A binder for this site faces a problem of mixed chemistry. Lysine, arginine and acidic side chains crowd around a few hydrophobic ones on a mostly helical surface, so covering the greasy parts risks burying charges without partners. The target is prophage P1 protein 9, a Cro/CI family transcription regulator from Lactiplantibacillus, possibly just one domain of it, and the binder is a nanobody. Every structure and outcome here is computed, with nothing measured in an experiment.

Target sequence: MRHWLKEWRDINGLTQKKAAEFLDMPETTLASYEQGHRTPSVGRAKKMAVRMNDISKKKRVKWTYFFEDKVHNTSK

Starting nanobody: DVQLQASGGGSVQAGGSLRLSCVASQNVSTFYTVGWYRQVPGSQRERVALIGGSAALYAGSVEGRFTISRDNAKNSIYLQMNNLKPEDSAVYYCRALSWNEYWGQGTQVTVSS

Co-folded model of the target and the binder:
């Protein structure tokens, strides 16, 4: 459940398929990262952050976001 | 180090076409993103088109008129510019991004009404 990742692609007008193509990975791999079922390696996370930040219109993406326990949010 | 050589600019009438080319001194497949930016004097440089992985992304103002492509065998990045408008007049720069950022020297595009 990496909501920040789906938010990033939504803000930039990307479908999951287009975002996966942009990030140079299979759509199923990006889906697994969004759902929190898989975590990229540190090296892959850093490369992903560089690409994501090249088009980000809003907040910058930090590669460390993939390794933070932010999946569980309060329902507040 | 990486060098980018941009060419293909010139003067055309509105509605015309130009093709920009950018030749890199190394394999373009090694970059995370490659693209074209443009700058009008007095403004910040703006993104026109970008390739990341297998995806091409465009500024809304050029979508449907411009096509970015990459030819890895020729270490080249292209921008096909169709149905040109006076507001497309700018210096166009190719750019490649990895851990480091590399820019071409720019090529002038001038579109007359």
């Amino acid at each position: 459940m990496r909501h920040w990742l789906k938010e990033w692609r939504d803000i930039n007008g990307l479908t999951q398929k287009k975002a996966a193509e942009f990030l140079d990975m299979p759509e199923t791999t990006l889906a697994s990262y969004e759902q929190g079922h898989r975590t990229p390696s540190v090296g892959r996370a850093k490369k992903m952050a560089v690409r994501m930040n090249d088009i980000s219109k809003k907040k910058r993406v930090k590669w460390t976001y993939f390794f933070e326990d932010k999946v569980h949010n309060t329902s507040k | 180090d990486v060098q980018l050589q941009a060419s293909g600019g010139g003067s055309v009438q509105a509605g015309g076409s130009l093709r920009l080319s950018c030749v890199a001194s190394q394999n373009v497949s090694t970059f995370y993103t490659v693209g074209w930016y443009r700058q009008v004097p007095g403004s910040q440089r703006e993104r026109v088109a970008l390739i990341g992985g297998s995806a091409a992304l465009y500024a809304g103002s050029v979508e449907g008129r411009f096509t970015i492509s990459r030819d890895n065998a020729k270490n080249s990045i292209y921008l096909q510019m169709n149905n040109l408008k006076p507001e497309d007049s700018a210096v166009y720069y190719c750019r490649a991004l990895s851990w480091n950022e590399y820019w071409g020297q720019g090529t002038q595009v001038t579109v007359s009404s």

Numbering runs sequentially along each chain, without any antibody scheme. At the start, the nanobody's CDR2 loop lies against the target's Lys18, Glu21 and Phe22, while CDR1 and CDR3 cover the target helix running from Lys46 to Ile55. The binder's Thr33, Arg47 and Arg95 converge on the target's Asp54. All substitutions are in the nanobody, and each mutant is built on and compared with the template, the best design so far.

## Leu57Phe + Trp99Phe

Leu57 in CDR2 packs against the target's Lys18, Phe22 and Ile55, and Trp99 in CDR3 against its Lys46, Lys47 and Val50. What does phenylalanine do in both places?

The pair is expected to enhance affinity, and this mutant becomes the template. Phe57 trades the target's Ile55 for Leu14, Phe99 keeps the tryptophan's partners, and the binder's Leu50 loosens from the target's Phe22. A flat ring at 57 may cover the hydrophobic patch more fully, though either substitution could be responsible.

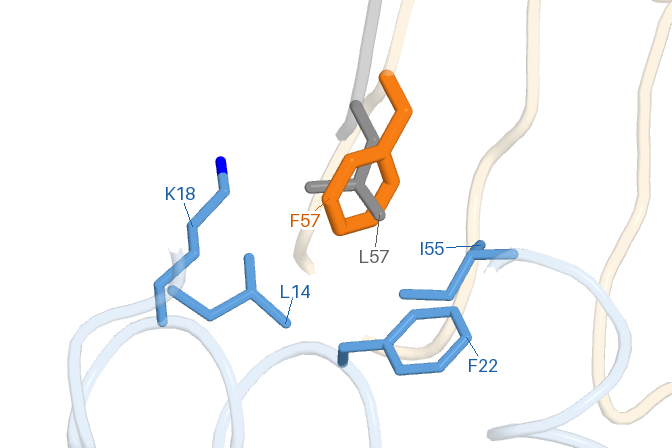
Leu57Phe, with the old side chain gray, the new one orange, and the target's Leu14, Lys18, Phe22 and Ile55 blue. Throughout, dashed lines are the polar contacts of just the one model drawn; a bond that most other predictions lack is treated as absent in the text.

## Ala56Thr + Asn100Arg

Ala56 in CDR2 grazes the target's Lys18, and Asn100 in CDR3 has no lasting contact. Do larger polar residues change anything?

They are predicted to be harmless but bring no gain, so the template stays. Thr56 forms a backbone hydrogen bond with the target's Lys18, while Arg100 finds no steady partner. An extra hydrogen bond need not improve a design, perhaps because it only replaces one to water.

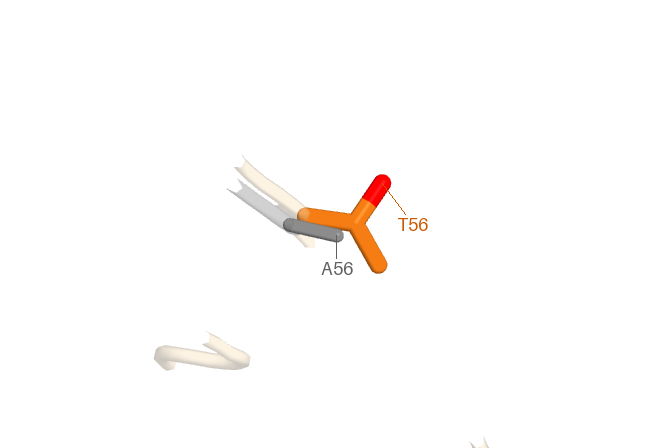
Ala56Thr, with no target residue close enough to be drawn.

## Tyr32Phe + Phe57Trp

Tyr32 in CDR1 rests on the target's Lys47, Val50 and Arg51, with a backbone hydrogen bond to Arg51. Phe57 covers the target's Leu14, Lys18 and Phe22. Are these aromatic residues interchangeable with their relatives?

The calculation strongly disfavors the mutant, and it is dropped. Phe32 keeps the tyrosine's contacts, but Trp57 holds none steadily. That points toward position 57, where the larger double ring may not fit.

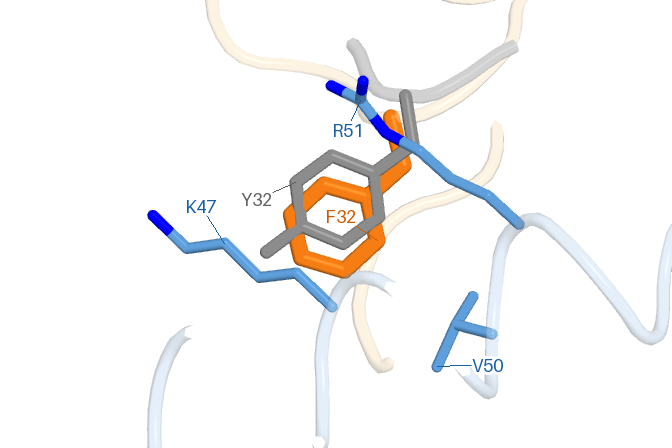
Tyr32Phe beside the target's Lys47, Val50 and Arg51.

## Phe31Leu + Gly52Ala

Phe31 in CDR1 makes no steady contact, and Gly52 in CDR2 only brushes the target's Glu21 and Phe22. How much do such residues matter?

These substitutions are expected to reduce affinity sharply, leaving the template in place. No reliable binding arrangement emerges. Even a methyl group at 52 might crowd the target or strain the loop, although Phe31 could also be supporting CDR1.

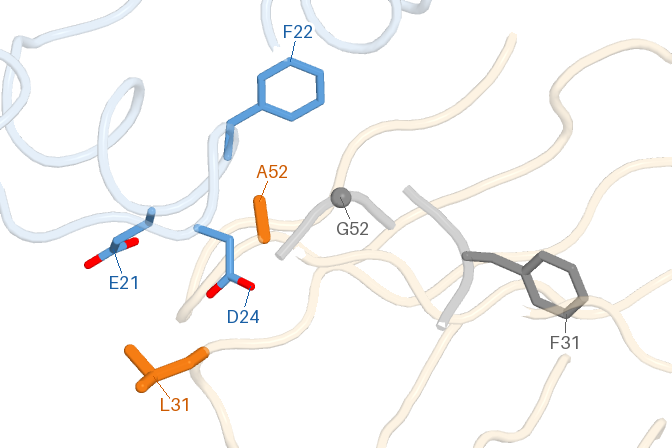
Gly52Ala and Phe31Leu, with the target's Glu21, Phe22 and Asp24.

## Tyr32Gln + Gly53Tyr

Tyr32 lies across the target's Lys47, Val50 and Arg51, while Gly53 in CDR2 sits lightly against its Glu21, Phe22, Asp24 and Arg51. What if one position gives up a ring and the other gains one?

The exchange is predicted to be very harmful and is not kept. The nanobody can no longer be placed with confidence. Glutamine probably offers less packing surface, and tyrosine may be too bulky where the loop passes so close.

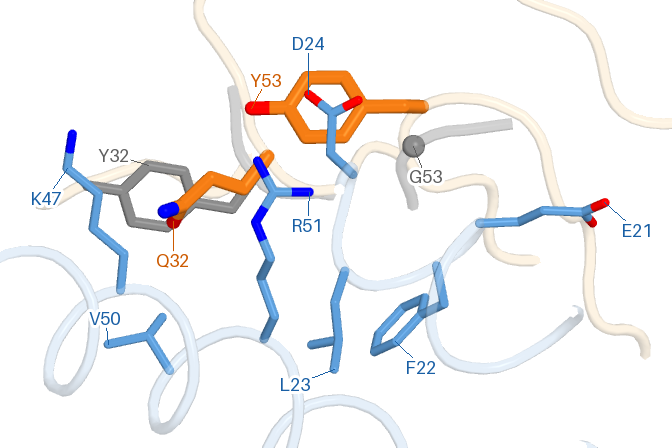
Tyr32Gln and Gly53Tyr laid onto the template's pose, near target residues including Phe22, Asp24, Val50 and Arg51.

## Ser54Tyr + Phe57Tyr

Ser54 in CDR2 hydrogen-bonds to the target's Glu21, backbone to backbone, and Phe57 sits on its Leu14, Lys18 and Phe22. How do two tyrosines fare?

This mutant is heavily disfavored by the calculation, so the template stands. Tyr54 keeps the backbone bond and reaches the target's Asp24, but Tyr57 leaves its patch for the target's Ile55. Other contacts rearrange, with the binder's Tyr32 no longer packing on the target's Arg51. The added hydroxyl at 57 may sit poorly in a greasy spot.

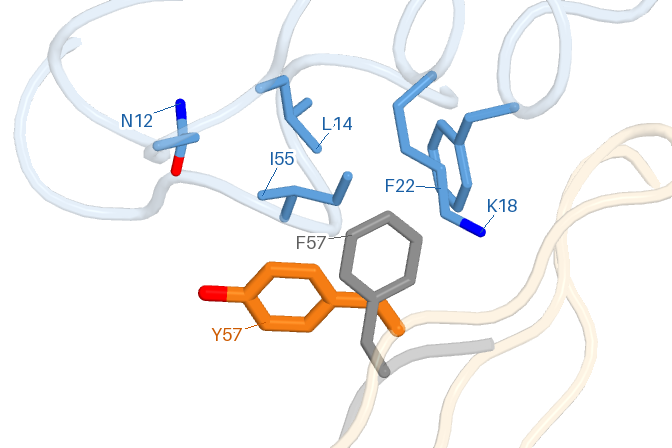
Phe57Tyr among the target's Asn12, Leu14, Lys18, Phe22 and Ile55.

## Leu50Phe + Leu97Gly

Leu50 in CDR2 just reaches the target's Phe22, Asp54 and Ile55, while Leu97 in CDR3 packs on its Val50 and Asp54. What follows from enlarging one leucine and removing the other's side chain?

The calculation is indifferent, and the template is unchanged. Phe50 packs against the target's Phe22 and Ile55, and Gly97 only skims Asp54. The nanobody shifts, moving its Tyr32 from the target's Lys47 and Val50 to Phe22. Gains and losses may simply cancel.

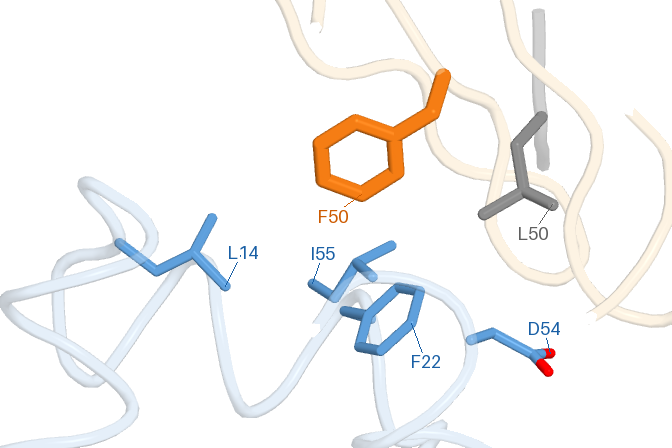
Leu50Phe with the target's Leu14, Phe22, Asp54 and Ile55.

## Tyr32Arg + Leu97Phe

Tyr32 and Leu97 both touch the target's Val50, with the tyrosine also on Lys47 and Arg51 and the leucine on Asp54. How do a positive charge and a larger hydrophobe suit this helix?

A steep fall in affinity is expected, and the mutant is set aside. Its position on the target is uncertain. Arg32 would face the target's positive Lys47 and Arg51, making repulsion plausible, and Phe97 might add crowding.

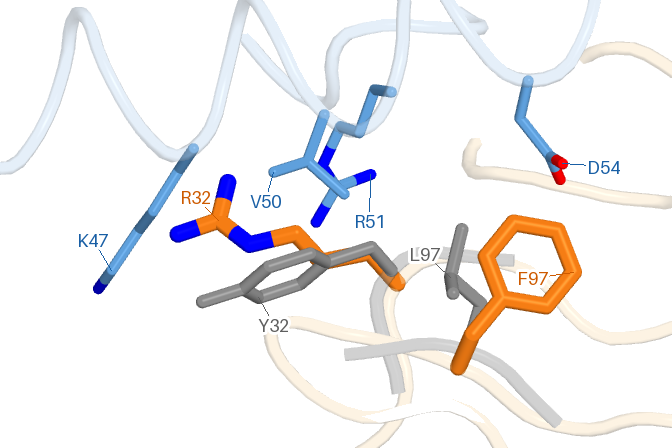
Tyr32Arg and Leu97Phe laid onto the template's pose, with the target's Lys47, Val50, Arg51 and Asp54.

## Gly52Asn + Ser54Glu

Gly52 skims the target's Glu21 and Phe22, and Ser54 bonds to the backbone of that same glutamate. Does a more polar CDR2 suit this edge?

The pair is predicted to be severely harmful and goes no further. No trustworthy complex results. Asparagine may lack room at 52, and Glu54 would bring negative charge near the target's Glu21 and Asp24.

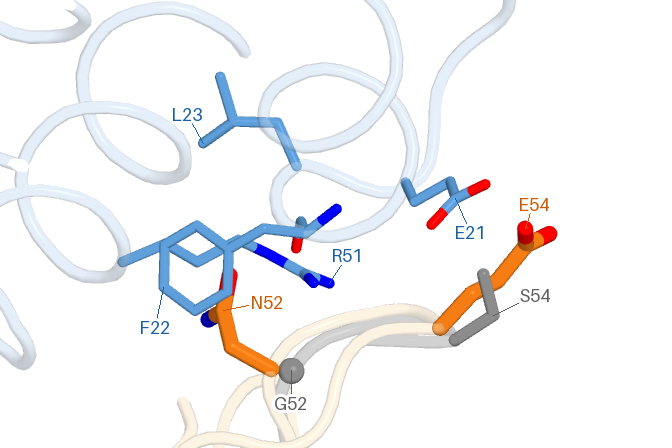
Gly52Asn and Ser54Glu laid onto the template's pose, with the target's Glu21, Phe22, Leu23 and Arg51.

## Leu50Phe + Ala56Thr

Leu50 lightly touches the target's Phe22, Asp54 and Ile55, and Ala56 its Lys18. Both substitutions have appeared with other partners, so what do they do together?

The calculation favors the combination, which becomes the new template. Phe50 packs on the target's Ile55, and Thr56 again makes a backbone hydrogen bond with its Lys18. The binder's Arg47, in the framework, gains a salt bridge to the target's Asp54, while its Thr33 slips off Phe22. The benefit may need both substitutions, or their earlier partners may have masked it.

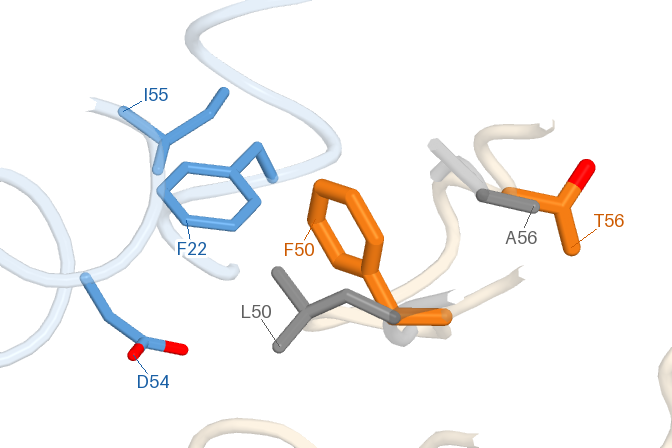
Leu50Phe and Ala56Thr, with the target's Phe22, Asp54 and Ile55.

## Gly52Asn + Phe99Gly

Gly52 still grazes the target's Glu21 and Phe22, and Phe99 now rests on its Val50. What happens when the glycine gains a side chain and the phenylalanine loses one?

Affinity is expected to drop greatly, so the template is retained. The model settles on no dependable pose. Asn52 may again be the obstacle, but Gly99 also gives up hydrophobic cover.

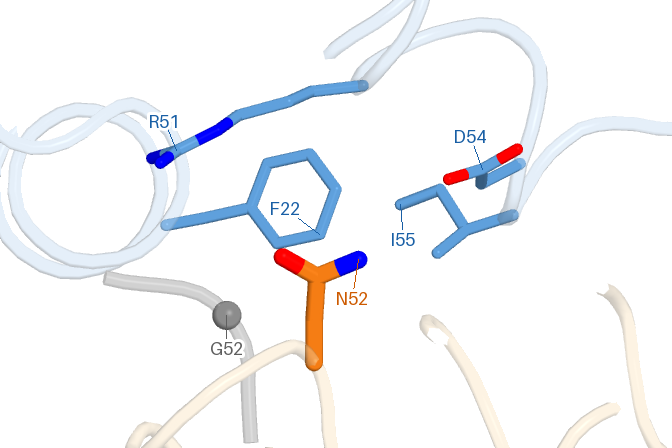
Gly52Asn with the target's Phe22, Arg51, Asp54 and Ile55.

## Tyr32Ser + Phe99Leu

Tyr32 spans the target's Lys47, Val50 and Arg51, and Phe99 shares Val50. Can smaller side chains do their work?

The mutant is strongly disfavored by the calculation and discarded. Its binding mode cannot be pinned down. Broad rings probably suit this helix because they cover both the valine and the carbon stems of the charged side chains.

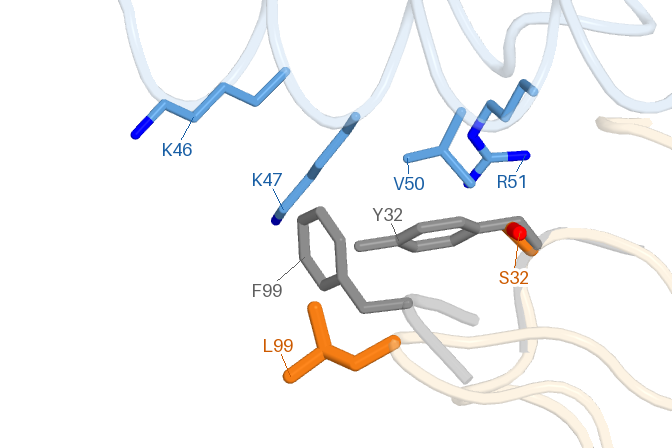
Tyr32Ser and Phe99Leu laid onto the template's pose, with the target's Lys46, Lys47, Val50 and Arg51.

## Gly52Leu + Leu97Ile

Gly52 lies close to the target's Glu21 and Phe22, and Leu97 meets its Val50 and Asp54. What about a greasy side chain at 52 and leucine's isomer at 97?

Together they are predicted to be highly harmful, and the template remains. No convincing complex forms. Small, polar and hydrophobic replacements at 52 have now fared alike, suggesting a limit of space or backbone shape, though Ile97 may contribute.

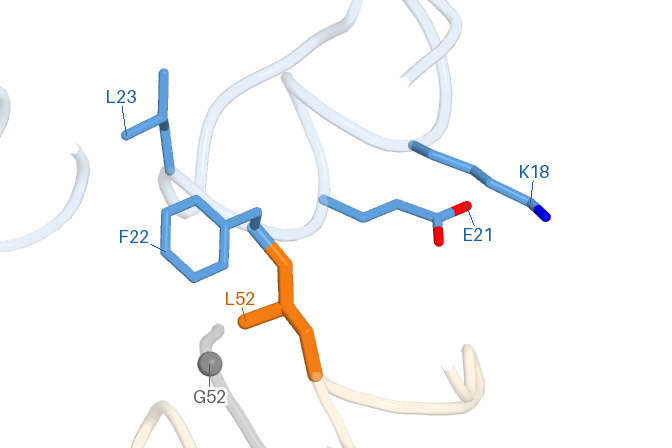
Gly52Leu beside the target's Lys18, Glu21, Phe22 and Leu23.

## Thr33Glu + Phe57Val

Thr33 in CDR1 packs on and hydrogen-bonds to the target's Asp54, while Phe57 now touches its Leu14, Lys18, Phe22 and Ile55. How do an acid and a compact hydrophobe compare?

They are expected to reduce affinity drastically and are not adopted. The placement again becomes unreliable. Glu33 would set a negative charge against the target's aspartate, and valine is probably too short to cover the patch.

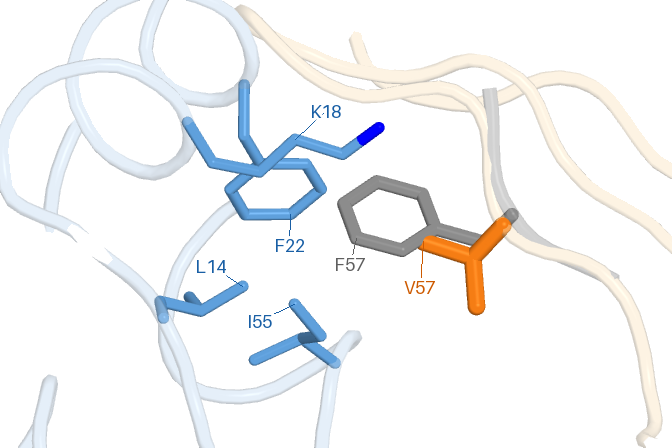
Phe57Val laid onto the template's pose, with the target's Leu14, Lys18, Phe22 and Ile55.

## Val34Ile + Ser98Asn

Val34 in CDR1 has no steady contact, and Ser98 in CDR3 only brushes the target's Val50. Does slightly enlarging them make a difference?

The pair is predicted to be helpful, and this mutant takes over as the template. Ile34 still makes no steady contact, and Asn98 still only brushes the valine. The binder's Thr33 regains the target's Phe22, while its Phe57 releases Ile55. These contacts do not clearly explain the gain, which may come from subtle repositioning of the loops.

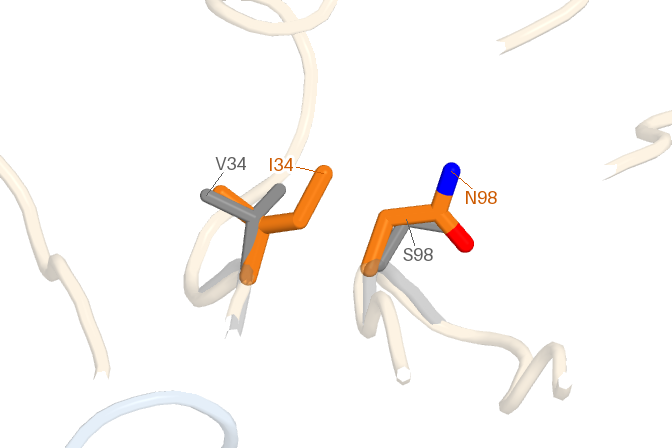
Ser98Asn and Val34Ile, with no target residue near enough to be drawn.

## Gly52Met + Gly53Arg

Both glycines skim the target's Glu21 and Phe22, and Gly53 also approaches its Asp24 and Arg51. Can long, flexible side chains find a place here?

The calculation disfavors them by a wide margin, and the template is kept. No credible pose is found. Although arginine could in principle pair with the nearby acids, this turn probably has too little room.

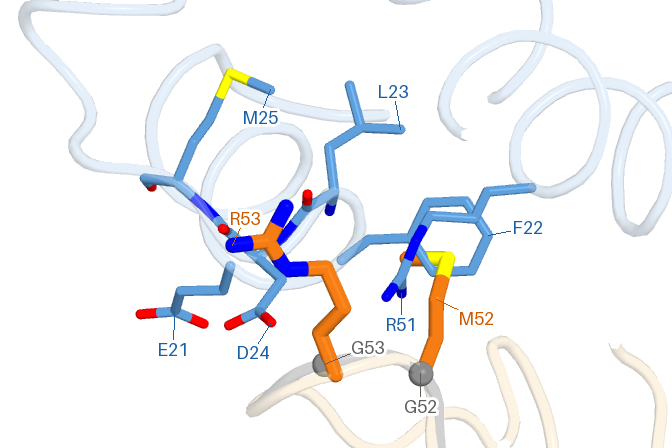
Gly53Arg and Gly52Met laid onto the template's pose, near target residues including Glu21, Phe22, Asp24 and Arg51.

## What this target wants

The best design carries Val34Ile + Leu50Phe + Ala56Thr + Leu57Phe + Ser98Asn + Trp99Phe. It is strongly favored over the start by the calculation, and its interface is modelled with confidence.

Final nanobody: DVQLQASGGGSVQAGGSLRLSCVASQNVSTFYTIGWYRQVPGSQRERVAFIGGSATFYAGSVEGRFTISRDNAKNSIYLQMNNLKPEDSAVYYCRALNFNEYWGQGTQVTVSS

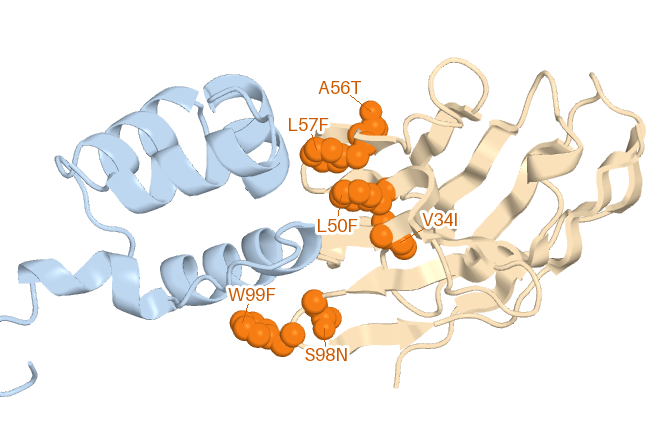
The final complex, with the target pale blue, the binder pale orange, and side chains that differ from the start as orange spheres.

The predictions favor aromatic cover on the target's hydrophobic patches. The binder's Phe57 lies on the target's Leu14, Lys18 and Phe22, its Phe50 on Ile55, and its Tyr32 and Phe99 on the helix around Val50. The target's Asp54 is met by a hydrogen bond from the binder's Thr33, salt bridges from its Arg47 and Arg95, and packing from its Leu97. CDR2 stays close, with Ala55 packed against the target and backbone hydrogen bonds from Ser54 and Thr56 to the target's Glu21 and Lys18.

The predictions argue against side chains at the binder's Gly52 and Gly53, against tryptophan, tyrosine or valine at 57, and against losing the rings at 32 and 99. They also discourage placing acid near the target's acids or positive charge near its Lys47 and Arg51. Because substitutions always came in pairs, these preferences are inferences, best supported where several different mutants agree.